Scientist: The target is the acetolactate synthase small subunit from Thermoproteaceae.

Target sequence: MINLRIPQSMDYVGRVVSIVRRAKVTVRTMDVEMKDTAYEVNIQVEGPADEIKWLVAKLDKLPEVLEIREIPIQAAAVAAAVTKGNI

Starting binder: MVKILYEDEKDKKKIEKKLLKAGLSKKDIDKLFKGEASLDEAFSILSKIDKHIRKAPIAPAGNMIYIIIGFKEDNKPLSKELVKKLLSFNN

Folding the sequences together gives this model.
């Protein structure tokens, strides 16, 4: 799973979707949720490791991406708990 | 192309009313319902209502992108039937 934080703007979500569509991966789920004052975007992808690395690298280069993580699905709940304690 | 999902015509009218109240034009709303807005155009339109969005599930399916808009003004979860419809698109 790829987890992003971006400023609250659907324009930025559109850029994320545009990049995701270019990746040679299968999108299982994609969700945008308002959290605090930002959008949290969660993307479950399946595909070759090289294509997923490319996707993460392209997303990480976007100046609007405040935070990006690649999370195994099993560890997603644990990572959410750790993130809550980070401030 | 990007299309807003709805359950039936009654639900479509409810969503339309909320989008009008949030400041979208009828023309832009119709494009979103018909799936006639390009990716860039659709997300530019949706950015005008950022203040009203709580949650937005998205499903890419071929040349289409389907989206459900969860409004902050609604104090209820998204329709399970609508989410199930979104996930039934093959991707």
């Amino acid at each position: 799973m790829i987890n992003l934080r971006i400023p609250q703007s659907m324009d930025y979500v559109g850029r994320v979707v545009s990049i995701v569509r270019r990746a040679k991966v299968t999108v299982r789920t994609m969700d945008v949720e308002m959290k605090d004052t930002a959008y949290e975007v969660n993307i479950q992808v399946e595909g070759p490791a090289d294509e997923i690395k490319w996707l993460v690298a392209k997303l990480d280069k976007l100046p609007e991406v405040l935070e990006i993580r690649e999370i195994p699905i099993q560890a997603a709940a644990v990572a959410a708990a750790v993130t809550k304690g980070n401030i | 192309m990007v299309k807003i999902l709805y359950e039936d015509e009654k639900d479509k009218k409810k969503i339309e009313k909320k989008l009008l109240k949030a400041g979208l034009s009828k023309k832009d709303i119709d494009k979103l319902f018909k799936g006639e807005a390009s990716l860039d155009e659709a997300f530019s339109i949706l950015s005008k209502i950022d203040k009203h969005i709580r949650k937005a599930p998205i499903a890419p399916a071929g040349n289409m992108i389907y989206i459900i808009i969860g409004f902050k003004e609604d104090n209820k979860p998204l329709s399970k039937e609508l989410v199930k419809k979104l996930l039934s698109f093959n991707n």

All the structures and binding outcomes here come from prediction rather than measurement.

Classify the combined effect of binder mutations F43I, R54M and I65Y on affinity: enhancing, neutral or detrimental?

Colleague: Strongly detrimental, as predicted. In the parent, meaning the best design so far, Phe43 rests on target Met10, Val13 and Gly14, Arg54 pairs backbones with target Met34, and Ile65 lies against target Val17 and Arg21. The mutant cannot be placed reliably, and this result alone cannot single out a culprit. The parent stays.

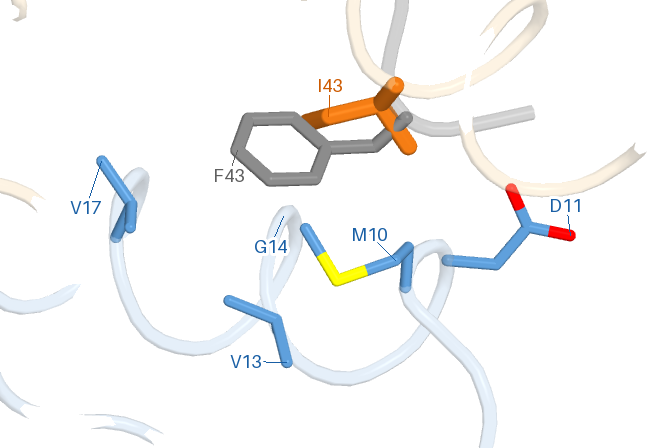
F43I near target Met10, Val13 and Gly14, with the old side chain gray, the new one orange and target residues blue. In every panel, a dashed line is a polar contact in that particular model; some don't hold up in repeat predictions, and the text doesn't count them.

Scientist: D50Y: keep or toss, binding-wise?

Colleague: Toss; predicted binding worsens sharply. Binder Asp50 hydrogen-bonds to target Tyr39 and the backbone of target Met10. Tyrosine probably cannot fit where that short carboxylate does, and no credible complex emerges.

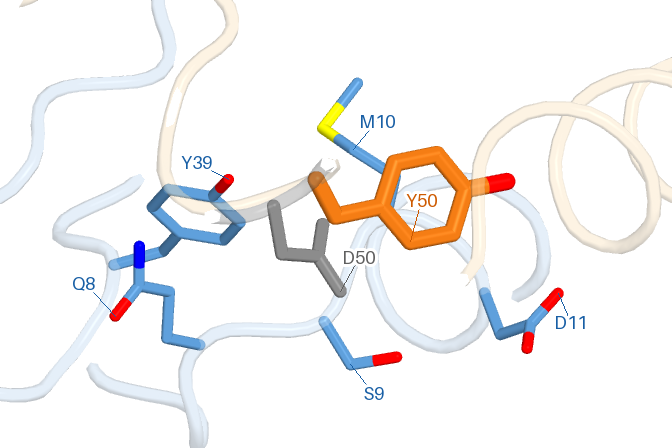
D50Y overlaid on the parent's pose, near target Gln8, Met10 and Tyr39.

Scientist: True or false: relative to the parent, A56S would favor binding.

Colleague: False; predicted binding is about the same, so alanine stays. Both residues pair backbones with target Val32, an interaction that needs no particular side chain.

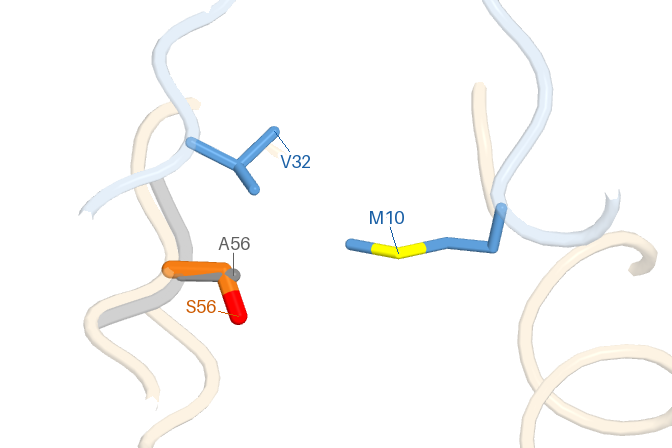
A56S beside target Met10 and Val32.

Scientist: Tell me whether the mutant with F43I alone gains or loses affinity.

Colleague: It loses much of its predicted affinity and has no dependable placement, so we discard it. Shorter, branched isoleucine probably cannot cover target Met10, Val13 and Gly14 as the flat ring does. This mutation could account for the earlier triple's result, though that doesn't clear the other two.

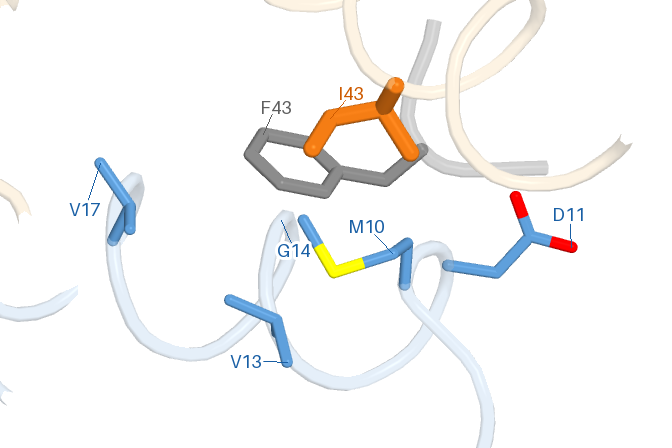
F43I beside target Met10, Val13, Gly14 and Val17.

Scientist: With K72M, is binding tightened or loosened?

Colleague: Seemingly neither, in the model, so lysine stays. Either side chain reaches from a binder loop to target Met34, suggesting that the contact doesn't need a charge.

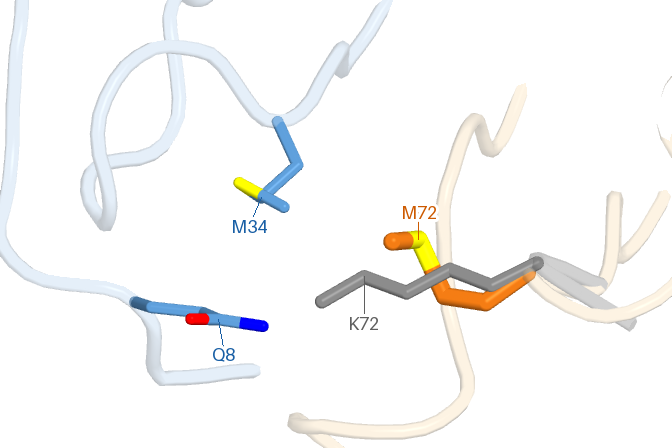
K72M near target Gln8 and Met34.

Scientist: Do F43Y, G62Q and L87H together weaken binding?

Colleague: Yes, severely by prediction, and all three are dropped. Tyrosine adds a hydroxyl to the ring covering target Met10, Val13 and Gly14. Glutamine may strain the binder loop where Gly62's backbone hydrogen-bonds to target Arg21. Binder Leu87 only grazes target Thr29. The mutant's placement is uncertain, and the effects cannot be separated.

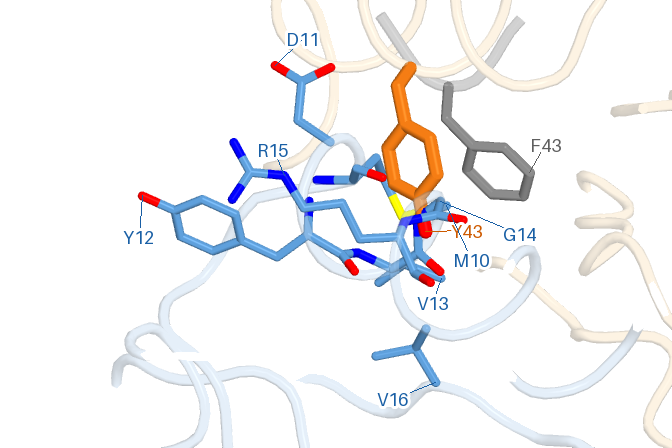
F43Y overlaid on the parent's pose, near target Met10, Val13 and Gly14.

Scientist: Is I65K enhancing, neutral or detrimental?

Colleague: Highly detrimental to computed affinity, so isoleucine stays. It lies against target Val17 and Arg21, whereas the mutant finds no convincing fit. Lysine plausibly gives up hydrophobic packing while bringing a positive charge near that arginine.

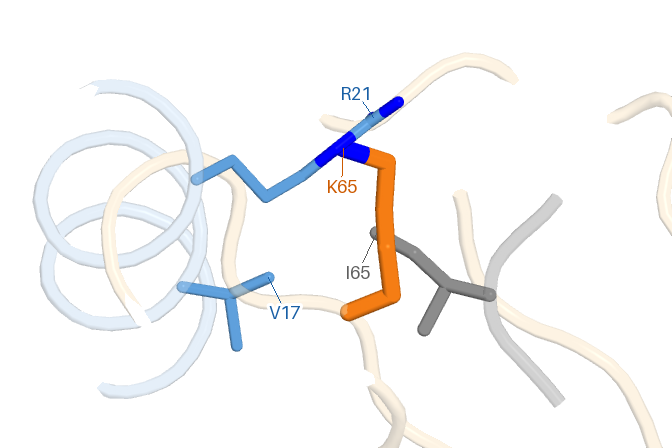
I65K overlaid on the parent's pose, beside target Val17 and Arg21.

Scientist: Keep or toss L39F?

Colleague: Toss; modelled binding is far worse, with no trustworthy complex. Binder Leu39 sits against Gly14, Val17 and Ser18 on a target helix. There may be too little room between the helices for a rigid ring.

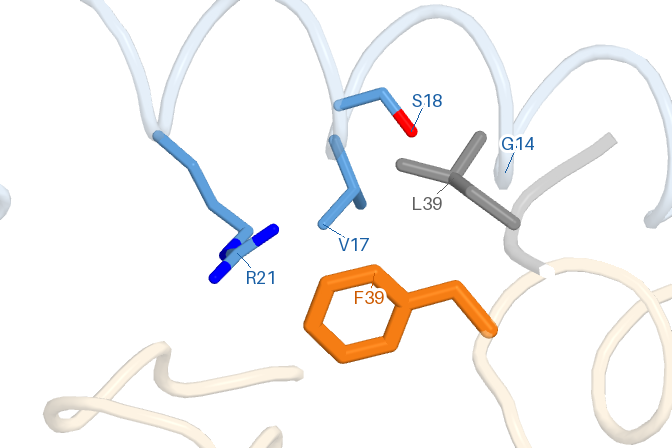
L39F facing target Gly14, Val17, Ser18 and Arg21.

Scientist: True or false: N63Q would favor binding.

Colleague: False; it is predicted to disfavor binding heavily, so asparagine stays. Binder Asn63, in a loop, only brushes target Arg21, yet one extra methylene leaves the binder's position unresolved. The contacts don't explain this.

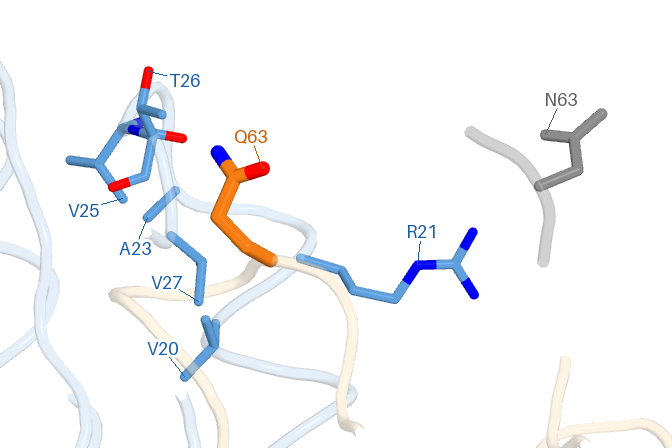
N63Q overlaid on the parent's pose, near target Val20, Arg21 and Val27.

Scientist: Does the S47Q mutant gain or lose affinity?

Colleague: It loses a great deal in the prediction and is set aside. Binder Ser47 nestles against target Met10 and Asp11, hydrogen-bonding to the latter. Glutamine is probably too long for that spot, and no clear binding mode remains.

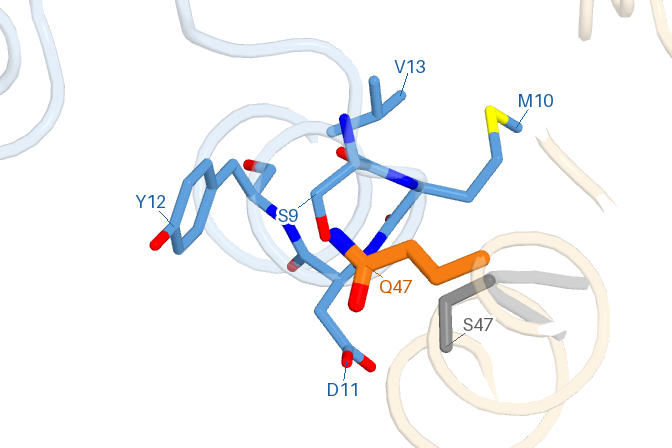
S47Q overlaid on the parent's pose, near target Ser9, Met10 and Asp11.

Scientist: With K55R, A56I and P57L, is binding tightened or loosened?

Colleague: Tightened, by the look of the prediction, and this mutant becomes the parent. All three sit on the binder strand that pairs with the target. Where Lys55 simply touched target Asp31, Arg55 forms a salt bridge and also reaches target Glu33. Ile56 keeps the backbone pairing and adds packing against target Met10 and Val32. Leu57 rests on target Asp31, which proline hardly reached.

Elsewhere, binder Asn90 gains contact with target Arg28, while binder Ser47 and Asp50 lose hydrogen bonds to target Asp11 and Gln8, respectively. The gains presumably outweigh the losses, but no single mutation can take the credit.

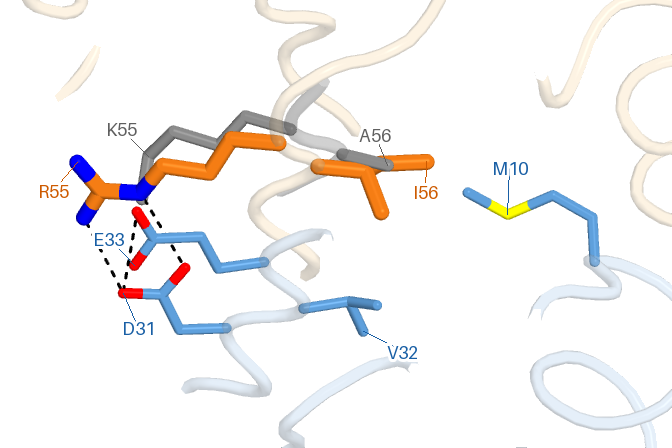
A56I and K55R beside target Met10, Asp31, Val32 and Glu33.

Scientist: Does I56V weaken binding?

Colleague: No, it is predicted to strengthen it, and valine is carried forward. It gives up packing against target Val32 but keeps their backbone pairing and its contact with target Met10. The hydrogen bonds to target Asp11 and Gln8 return. Valine may be large enough to reach Met10, unlike alanine or serine, yet small enough to let the binder helix settle.

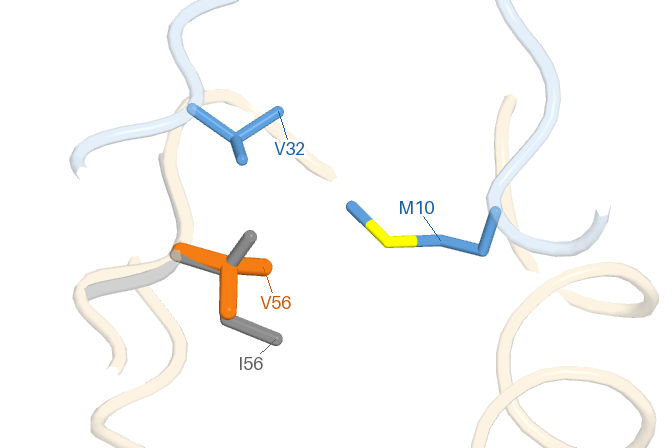
I56V beside target Met10 and Val32.

Scientist: How would you classify N63E: enhancing, neutral or detrimental?

Colleague: Neutral for predicted affinity, so asparagine stays. Glutamate likewise only skims target Arg21, without a salt bridge. It is as long as glutamine, so length alone seems not to explain N63Q, although the parents differ.

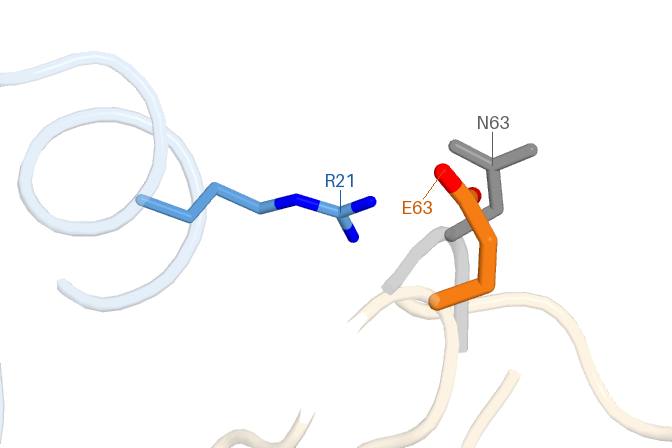
N63E near target Arg21.

Scientist: L46D: keep or toss?

Colleague: Toss; expected binding falls steeply, leaving no reliable arrangement. Binder Leu46 helps enclose target Met10, and aspartate would presumably put an unpaired charge against that hydrophobic side chain.

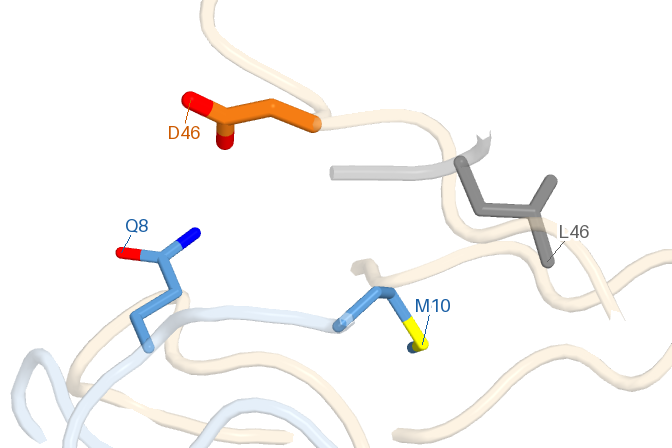
L46D overlaid on the parent's pose, near target Gln8 and Met10.

Scientist: True or false: L39D would favor binding.

Colleague: True, according to the prediction, and it joins the parent. Leucine's packing against target Gly14, Val17 and Ser18 gives way to a salt bridge with target Arg21. Aspartate probably suits this position because it finds an opposite charge and lacks phenylalanine's bulk.

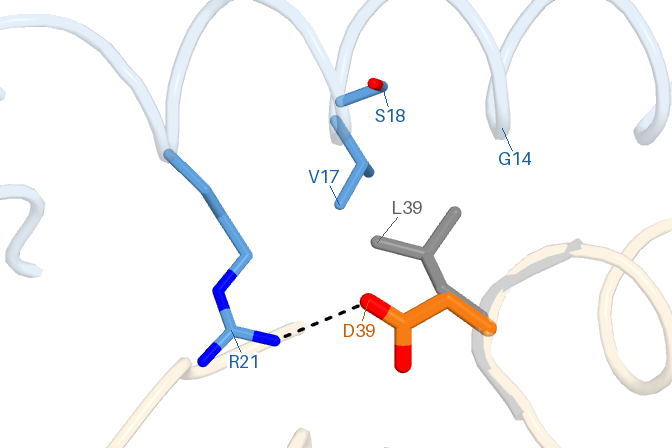
L39D facing target Gly14, Val17, Ser18 and Arg21.

Scientist: Tell me whether the S47A mutant gains or loses affinity.

Colleague: Neither; computed affinity is essentially unchanged, and serine stays. Alanine still touches target Met10. It loses the hydrogen bond to target Asp11, but binder Ser44 gains one, perhaps compensating. Taken with S47Q, this suggests that small size matters more than the hydroxyl.

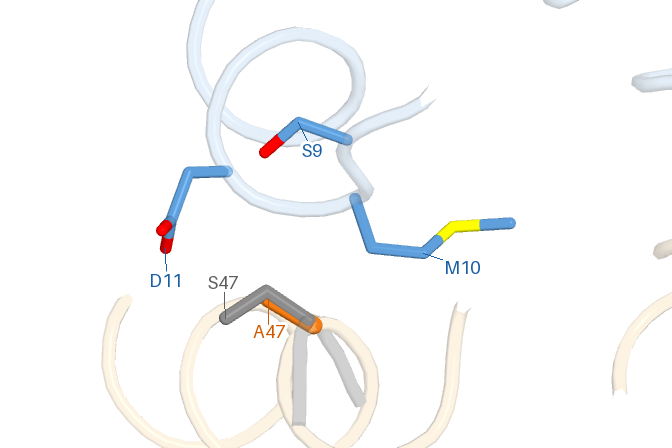
S47A beside target Ser9, Met10 and Asp11.

Scientist: Which design ranks best overall?

Colleague: The one carrying L39D, K55R, A56V and P57L relative to the start. It ranks far above the starting binder, and its interface is confidently predicted.

Final sequence: MVKILYEDEKDKKKIEKKLLKAGLSKKDIDKLFKGEASDDEAFSILSKIDKHIRRVLIAPAGNMIYIIIGFKEDNKPLSKELVKKLLSFNN

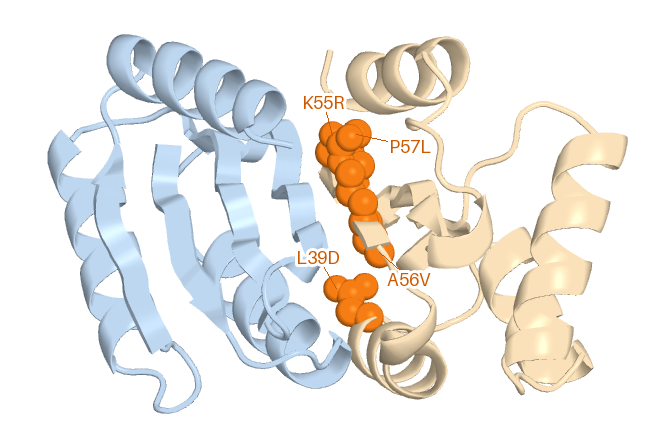
The whole final complex, with the target pale blue, the binder pale orange and side chains that differ from the start as orange spheres.

Scientist: What does this target want from a binder?

Colleague: The predictions favor a hydrophobic cradle around target Met10, including phenylalanine at binder position 43, leucine at 46 and valine at 56. Nearby, they favor a small residue at 47 and a hydrogen-bonding aspartate at 50. Binder residues 54, 56 and 58 pair backbones with the target strand, and Arg55 and Leu57, favored as part of a group, meet target Asp31. Target Arg21 is best matched by aspartate at binder position 39 and hydrophobic isoleucine at 65.

They disfavor extra bulk at binder positions 39, 47 and 50, loss of the ring at 43 and, for unclear reasons, glutamine at 63. Charge looks useful where it meets an opposite charge, but aspartate at 46 and lysine at 65 are best avoided.